The starting design was a 91-residue helical minibinder that laid its second and third helices against an SCP2 domain-containing protein from Obtectomera. Every structure and outcome described here was a computed prediction, with nothing measured at the bench.

Target sequence: MGASQSEPVNISKAELVKRIKRRLSSVDVQKAKEVGGIFAFHVIKGTSVYSWTLDLNAVTVYEGEPEDEPDTVFTLTEHYFKQLVQGKEDPRSIMQAGRCSVTGDIMRAMKLEPYIRLD

Starting binder: MLRFRRFDEAFYIARSRFLSNPDMSEAELEFLEAVLSSALRSLYSEYFSMIDSGASKEEISEVEDIIRRYSRLLNRVMRKLVEERAREEED

A model of the two together, with the target as the first chain:
Amino acid sequence: MGASQSEPVNISKAELVKRIKRRLSSVDVQKAKEVGGIFAFHVIKGTSVYSWTLDLNAVTVYEGEPEDEPDTVFTLTEHYFKQLVQGKEDPRSIMQAGRCSVTGDIMRAMKLEPYIRLD
Amino acid sequence: MLRFRRFDEAFYIARSRFLSNPDMSEAELEFLEAVLSSALRSLYSEYFSMIDSGASKEEISEVEDIIRRYSRLLNRVMRKLVEERAREEED
């Protein structure tokens, strides 16, 4: 019965995935694959953490953890995650501010922005 | 590189403190998070400066390794902090 009251689904989570998928359908797929890599995002929202994955090898995005080891993992608050996808901050700026944990391939992370922003 | 020795020393002190106290309070975790985040700001500032000035791959790789160690510990601290906050909300 835990679902009798719809948890306030972070509509933005599912909506963010849909919007990023739409964005990905309009990018240059070959250039995206040249960047490549699997990027996992661990997003802190209050007392919970949720995940989504951007796969630039297959040029797709989905909720959850990747099946394969990601090349880069970002951990940040939902506030900064939303700013990143809205184009209000870029990956380098967030990293330089010390506002996220980034593990793995840091240089590849700097090429991420065109494939994650909604606009 | 000798210029990053202080970061290595600070990292191992922070790591030791985190690992030796599995019952850290929210306040202690927040302090440790702030210390690690501040160190990362300094490390990233140096890292991007080196990239912008065309430093060697060897020099850049050394800073990247230090950043990765700090980032992994920060990630563990951030996750533990989420767990601790969730526990306290049960009150």
């Amino acid at each position: 019965m835990g679902a009798s009251q719809s948890e306030p689904v972070n509509i933005s989570k599912a909506e963010l995935v849909k919007r990023i998928k739409r964005r990905l359908s309009s990018v240059d797929v070959q250039k995206a694959k040249e960047v490549g890599g699997i990027f996992a995002f661990h997003v802190i929202k209050g007392t919970s953490v949720y995940s989504w994955t951007l796969d630039l090898n297959a040029v797709t995005v989905y909720e959850g953890e990747p099946e394969d080891e990601p090349d880069t993992v970002f951990t940040l608050t939902e506030h900064y995650f939303k700013q990143l996808v809205q184009g209000k901050e870029d990956p380098r700026s967030i990293m330089q501010a010390g506002r996220c944990s980034v593990t793995g391939d840091i240089m590849r992370a700097m090429k991420l922005e065109p494939y994650i922003r909604l606009d | 590189m000798l210029r990053f020795r202080r970061f290595d020393e600070a990292f191992y002190i922070a790591r030791s403190r985190f690992l030796s106290n599995p019952d850290m309070s929210e306040a202690e975790l927040e302090f440790l998070e702030a210390v690690l985040s501040s160190a990362l700001r300094s490390l990233y500032s140096e890292y991007f400066s080196m990239i912008d000035s065309g430093a060697s791959k060897e020099e850049i790789s050394e800073v990247e390794d230090i950043i990765r160690r700090y980032s992994r510990l920060l990630n563990r601290v951030m996750r533990k902090l989420v767990e601790e906050r969730a526990r306290e909300e049960e009150d």

Helix 2 covered the target's helical patch, including Met95, Ile106 and Met110. Helix 3 ran along the target's strands, past Ser101 and Thr75, to the loop at Thr47. Each step was made on the template, meaning the best design so far, and compared with it.

## Step 1: Positions 78 and 79

Met78 to Leu and Arg79 to Lys changed two binder residues in helix 3. The methionine had rested on target Ile44 and Thr75, and the arginine had hydrogen-bonded to target His42. The modelled interface was plausibly less stable, and the template stayed. Leucine kept only the Ile44 contact, and lysine found no lasting partner. These losses may have added up.

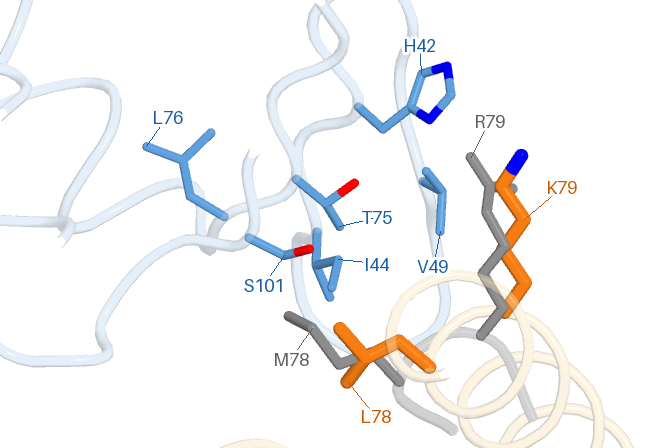
Met78 to Leu and Arg79 to Lys, old side chains gray and new ones orange, with target residues including His42, Ile44 and Thr75 in blue. Each close-up shows one of several predicted models, with close polar atoms joined by dashes; the description keeps to bonds found in a majority of the models.

## Step 2: Positions 44 and 68

Tyr44 to Pro replaced a ring lying against target Met95, and Arg68 to Gln replaced a hydrogen-bond partner of the target's Gly104 backbone. Predicted recognition of the target was much poorer, and the pair was dropped. No reliable binding arrangement emerged, possibly because proline, lacking an amide hydrogen, disrupted helix 2.

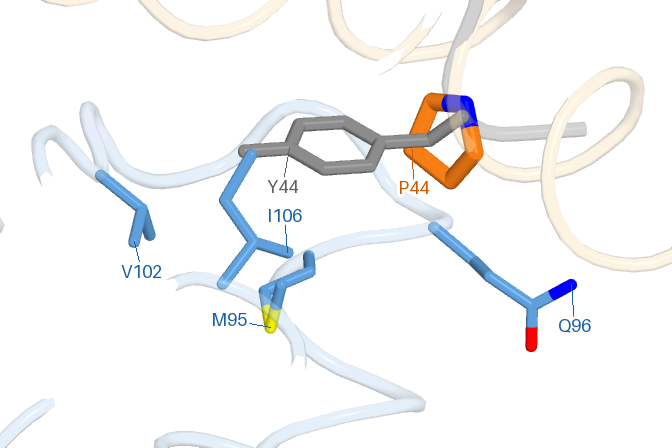
Tyr44 to Pro, overlaid on the template's pose near target Met95 and Val102.

## Step 3: Positions 64 and 79

Glu64 to Asn altered a residue grazing target Ile106 and Met107, while Arg79 to Lys again replaced the partner of target His42. Incorporating both left predicted affinity about the same, so the template stood. Asn64 remained peripheral and Lys79 let go of His42, suggesting that this bond was dispensable.

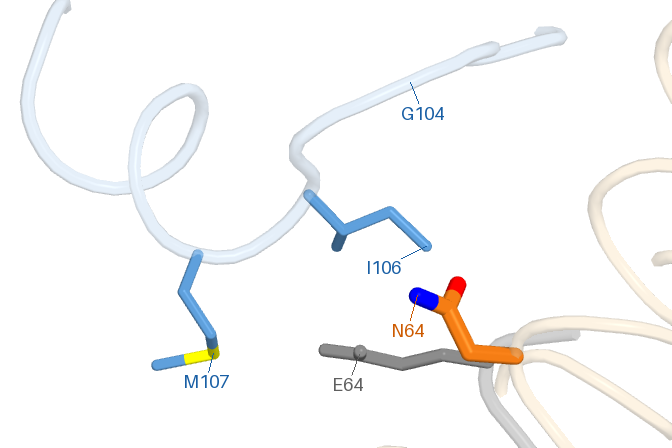
Glu64 to Asn beside target Gly104, Ile106 and Met107.

## Step 4: Positions 47, 72, 74 and 79

The substitutions were Tyr47 to Gln, Arg72 to Val, Leu74 to Glu and Arg79 to Asn. The old residues had touched target Ile106, Thr103 (lightly), Ser101 and His42, respectively. The predicted interface was far less stable, and the set was discarded. The binder could not be placed with confidence, perhaps because two packing side chains had become strongly polar.

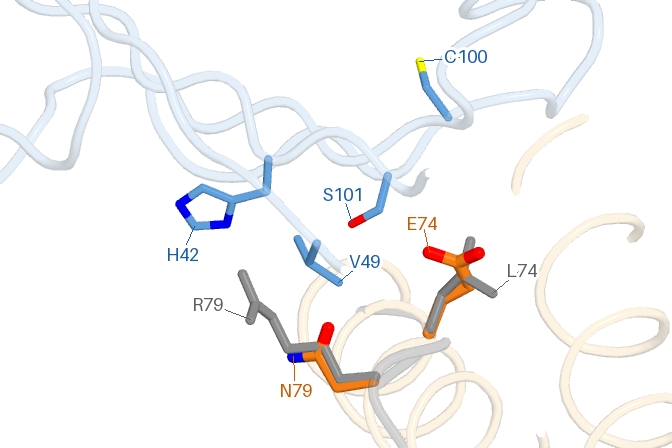
Arg79 to Asn and Leu74 to Glu, overlaid on the template's pose near target His42 and Ser101.

## Step 5: Positions 48, 52, 74 and 75

Phe48 to Ile and Asp52 to Ser replaced a ring nestled among target Arg92, Met95, Gln96 and Met110, and a salt bridge to that arginine. Leu74 to Ala and Asn75 to Asp changed the partners of target Ser101 and Thr75. Computed recognition was poorer, and none was kept. Asp75 preserved its hydrogen bond, but Ile48 missed target Met95, the salt bridge vanished and Ala74 scarcely reached the target. The smaller side chains probably covered the surface less well.

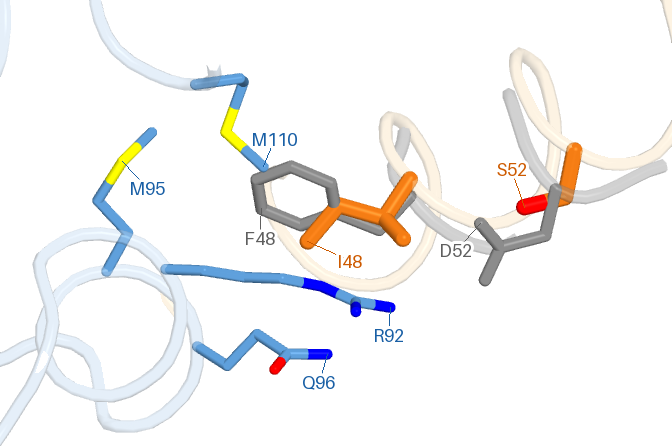
Phe48 to Ile and Asp52 to Ser beside target Arg92, Met95, Gln96 and Met110.

## Step 6: Positions 47, 68, 75 and 89

Tyr47 to Ile, Arg68 to Thr, Asn75 to Ser and Glu89 to Tyr changed the respective partners of target Ile106, Gly104, Thr75 and Thr47. Together they were expected to reduce affinity, so the template remained. Thr68 still bonded to target Gly104 and also met Thr103, but the other three contacts faded or disappeared, which likely outweighed that gain.

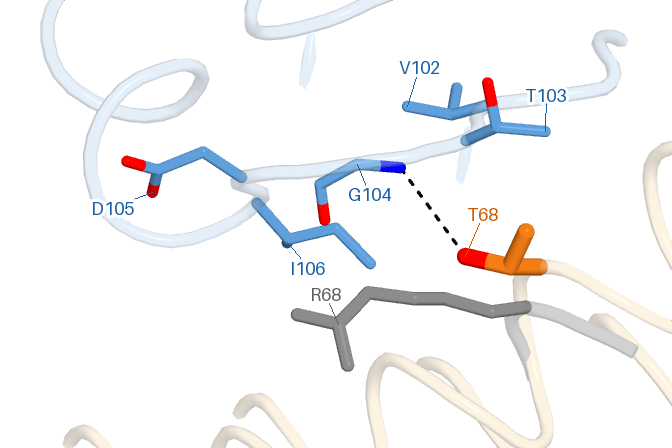
Arg68 to Thr beside target Thr103 and Gly104.

## Step 7: Positions 64, 68, 85 and 86

Glu64 to Leu and Arg68 to Glu replaced a light contact with target Ile106 and Met107 and the bond to Gly104. Arg85 to His and Ala86 to Leu changed neighbors of target Thr47. The modelled interface was plausibly far less stable, and all were dropped. No dependable pose remained to explain this, though Glu68 may have been repelled by target Asp105.

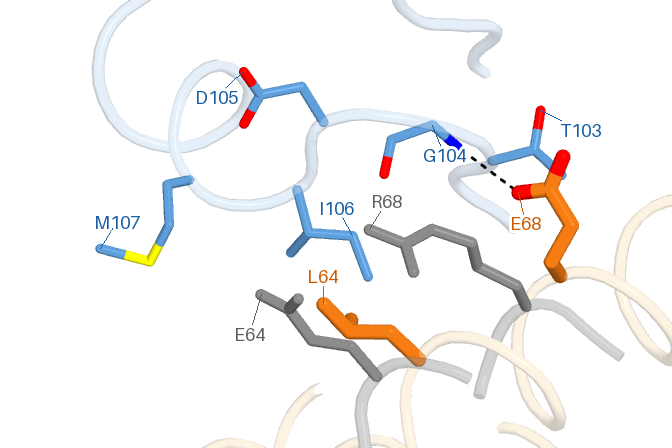
Arg68 to Glu and Glu64 to Leu near target Gly104, Asp105 and Ile106.

## Step 8: Positions 48, 67, 71 and 75

Phe48 to Glu, Ile67 to Phe, Ser71 to Ile and Asn75 to Ser came next. The originals had met the target's methionine-rich patch, Ile106, Ser101 and Val102, and Thr75, respectively. Predicted recognition was much poorer, leaving the template unchanged. The binder's placement became uncertain. A charge against the methionines, or extra bulk against the strand, could have been responsible.

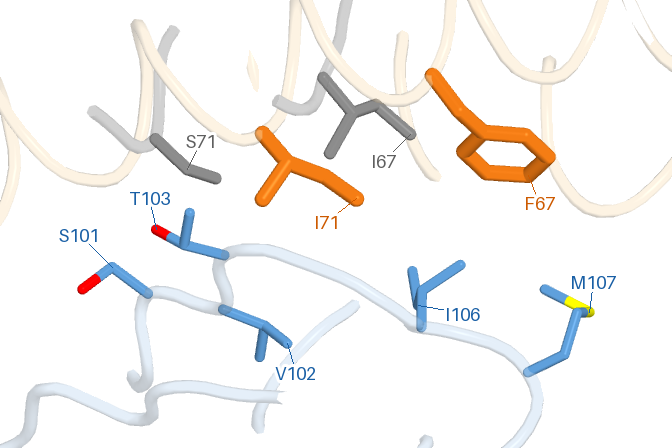
Ser71 to Ile and Ile67 to Phe near target Ser101, Val102 and Ile106.

## Step 9: Positions 68 and 74

Arg68 to Asn changed the residue bonded to the target's Gly104 backbone, and Leu74 to Tyr the one resting on target Ser101. Incorporating them was predicted to boost affinity greatly, and this variant became the template. Asn68 kept the bond and also nestled against the glycine, while Tyr74 covered the serine. Binder Tyr44, Ser71 and Asn75 gained hydrogen bonds to target Val102, Thr103 and Ser101, respectively, although Ser71 gave up its earlier ones. Helix 3 may have seated more snugly, but neither substitution was tested alone.

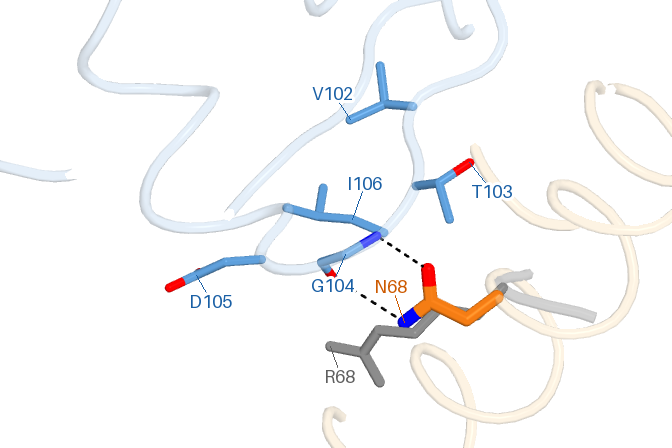
Arg68 to Asn beside target Thr103, Gly104 and Asp105.

## Step 10: Positions 45 and 64

Ser45 to Asn changed a residue just brushing target Gln96, and Glu64 to Ala one skimming target Ile106 and Met107. The modelled interface was plausibly as stable as before, and neither was adopted. Asn45 hydrogen-bonded to both backbone and side chain of Gln96. Ala64 lost contact and binder Ser37 released target Gly98, perhaps cancelling the gain.

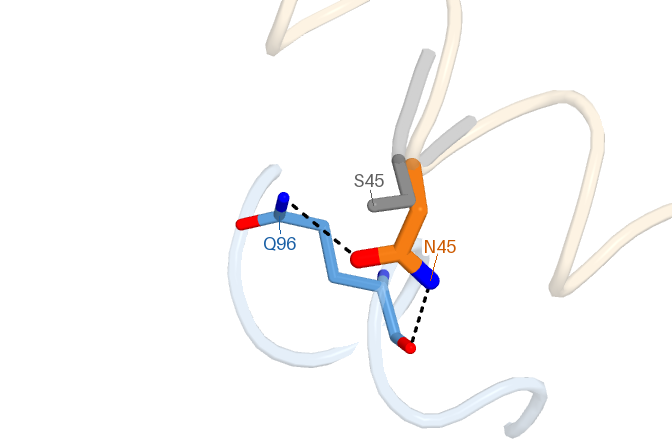
Ser45 to Asn beside target Gln96.

## Step 11: Positions 44, 45, 47 and 89

Tyr44 to Asp removed a ring engaging target Met95 and Val102. With it came Ser45 to Gly near target Gln96, Tyr47 to Trp against target Ile106 and Met107, and Glu89 to Arg against target Thr47. Computed recognition was much poorer, so the template held. No convincing complex formed. Aspartate probably suited the nonpolar patch badly, and glycine may have loosened the helix.

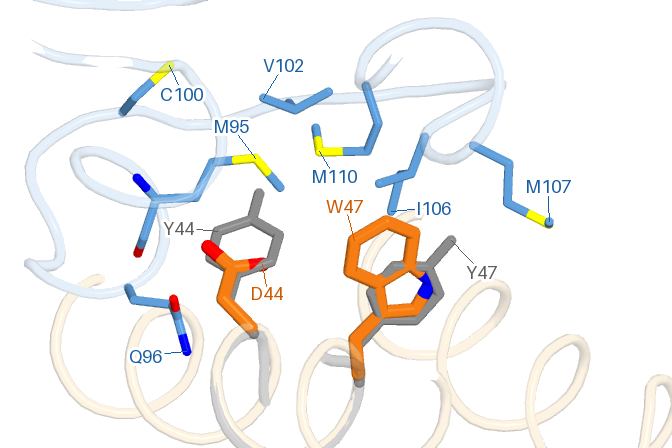
Tyr44 to Asp and Tyr47 to Trp, overlaid on the template's pose near target Met95, Val102 and Ile106.

## Step 12: Positions 44, 64, 67 and 79

Tyr44 to Phe altered the residue bonded to the target's Val102 backbone. Glu64 to Val and Ile67 to Val changed neighbors of target Ile106, and Arg79 to Ile a now faint contact with target His42. The set was expected to reduce affinity sharply and was discarded. Phe44 and both valines made packing contacts, but Ile79 made none. The tyrosine's hydrogen bond disappeared, as did that from Ser71 to target Thr103. These losses may have contributed, though they hardly explained so large a drop.

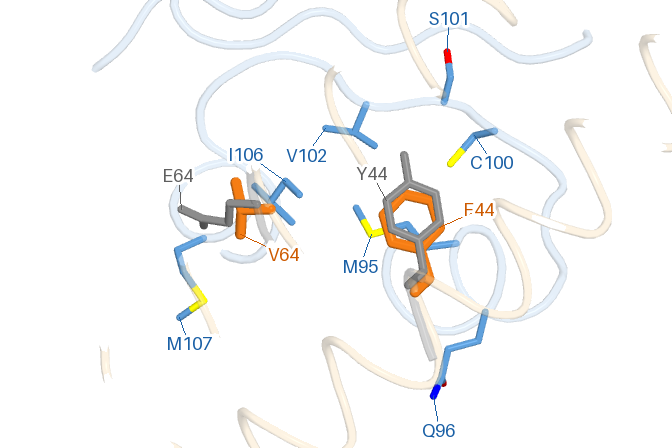
Tyr44 to Phe and Glu64 to Val beside target Met95, Val102 and Ile106.

## Step 13: Positions 2, 31, 68 and 71

Leu2 to Glu and Phe31 to Glu lay outside the interface, whereas Asn68 to Gln and Ser71 to Gly replaced residues bonded to target Gly104 and Thr103. The predicted interface was plausibly less stable, and none was retained. Gln68 kept its bond, but Gly71 and binder Asn75 no longer bonded to Thr103. That thinner network was one possible cause.

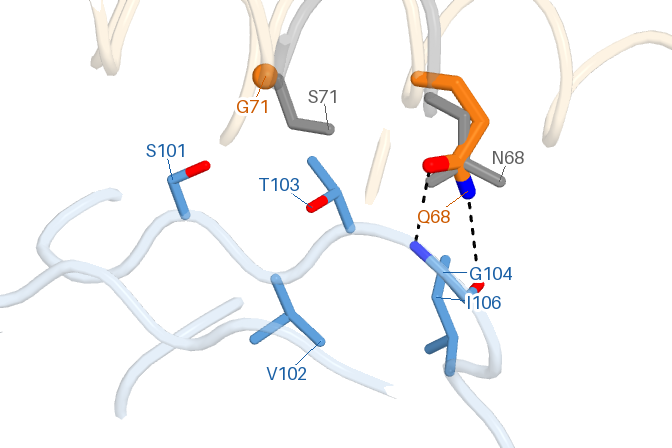
Asn68 to Gln and Ser71 to Gly beside target Ser101, Thr103 and Gly104.

## Step 14: Positions 48, 71, 72 and 79

Phe48 to Leu removed the ring on target Met95 and Met110. Ser71 to Val and Arg72 to Ala changed partners of target Thr103, and Arg79 to Leu a residue grazing target His42. Predicted recognition was far poorer, and the template stayed. Without a trustworthy pose, lost aromatic packing and the missing serine hydroxyl were only candidate explanations.

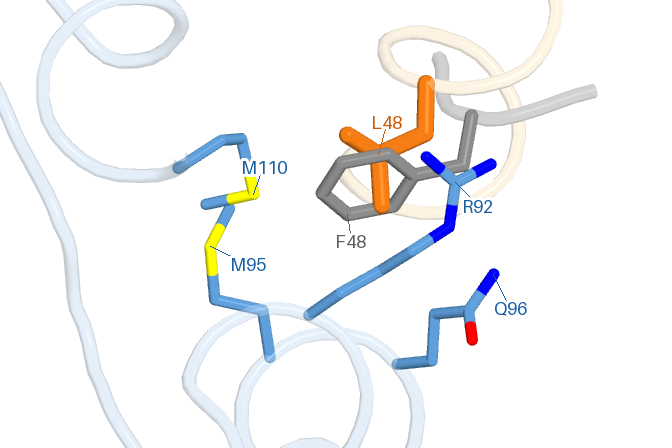
Phe48 to Leu near target Arg92, Met95, Gln96 and Met110.

## Step 15: Positions 47, 68, 85 and 89

Tyr47 to Phe altered the ring on target Ile106 and Met107, and Asn68 to Lys the partner of target Gly104. Arg85 to Leu and Glu89 to Arg changed neighbors of target Thr47. Incorporating these greatly reduced predicted affinity, so they were dropped. The binder found no clear placement, possibly in part because a long lysine could not reproduce asparagine's close fit.

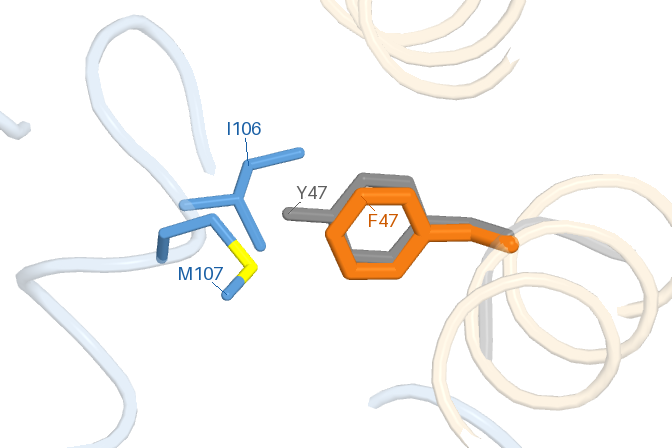
Tyr47 to Phe near target Ile106 and Met107.

## Step 16: Positions 2, 45, 67 and 77

Ser45 to Asn revisited the light contact with target Gln96, and Ile67 to Ala shortened a side chain resting on target Ile106. Leu2 to Pro and Val77 to Ala lay off the interface. The modelled interface was plausibly more stable, and all four entered the template. Asn45 again bonded to Gln96. Ala67 lost contact, but binder Glu64 settled on target Ile106, while Ser71 and Met78 regained target Val102 and Ile44. Since Asn45 had brought no net gain in step 10, the benefit probably depended on the combination.

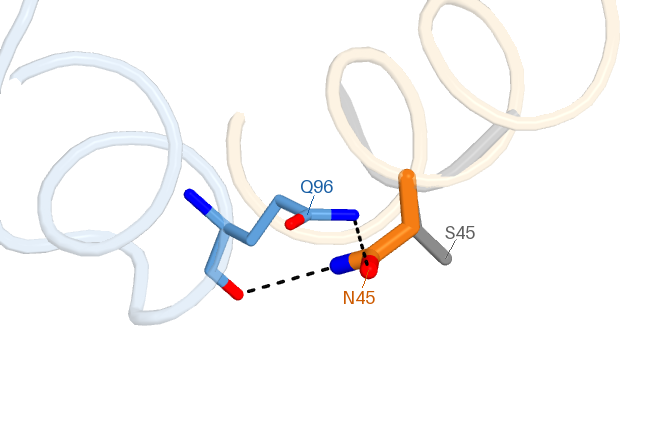
Ser45 to Asn with target Gln96.

## Step 17: Positions 78 and 89

Met78 to Leu and Glu89 to Ala changed the partners of target Ile44 and Thr47. Predicted recognition was intact but no better, so the template was kept. Leu78 maintained the packing and Ala89 lost contact, suggesting that this tip of the helix contributed little.

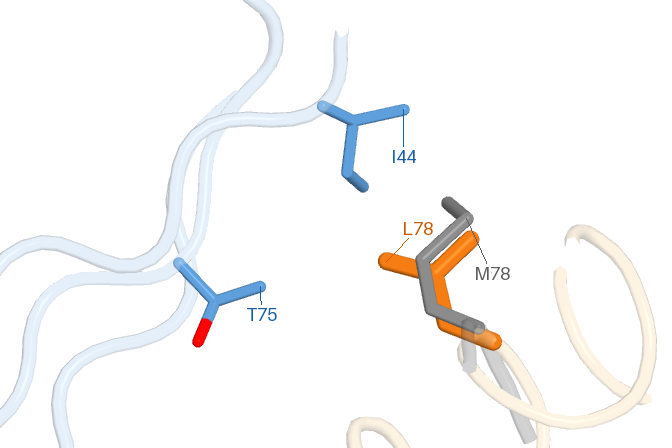
Met78 to Leu beside target Ile44 and Thr75.

## What the predictions favored

The best design came from step 16 and was predicted to bind far better than the start. It carried Leu2 to Pro, Ser45 to Asn, Ile67 to Ala, Arg68 to Asn, Leu74 to Tyr and Val77 to Ala.

Final binder: MPRFRRFDEAFYIARSRFLSNPDMSEAELEFLEAVLSSALRSLYNEYFSMIDSGASKEEISEVEDIANRYSRLYNRAMRKLVEERAREEED

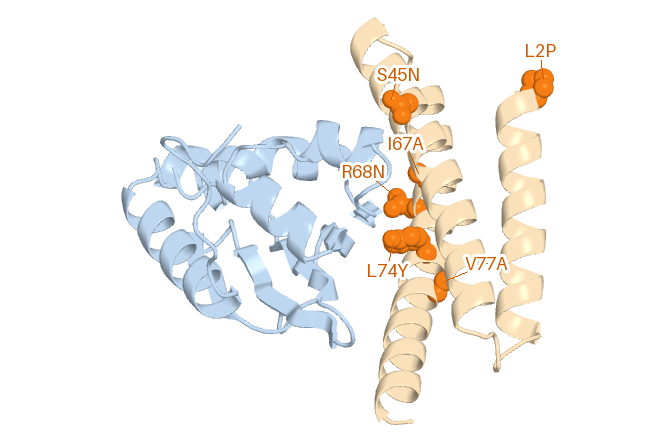
The final complex, with the target pale blue, the binder pale orange and side chains differing from the start as orange spheres.

On binder helix 2, the predictions favored aromatic Tyr44, Tyr47 and Phe48 over the target's nonpolar helical patch, with Tyr44 also bonding to the target's Val102 backbone. At the rim, acidic Asp52 paired with target Arg92, and the Asn45 amide with target Gln96.

On helix 3, they favored compact polar side chains, Asn68, Ser71 and Asn75, hydrogen-bonded along target Ser101 to Gly104. Binder Tyr74 packed alongside, and position 78 accepted methionine or leucine in the final design. The contacts of binder positions 79 and 89 seemed less important.

Because substitutions always came in groups, these preferences remained inferences. The predictions disfavored sets that put proline or acidic residues into the aromatic cluster, shrank its side chains, removed the hydroxyl at binder position 44 or 71, or replaced Asn68 with a longer residue.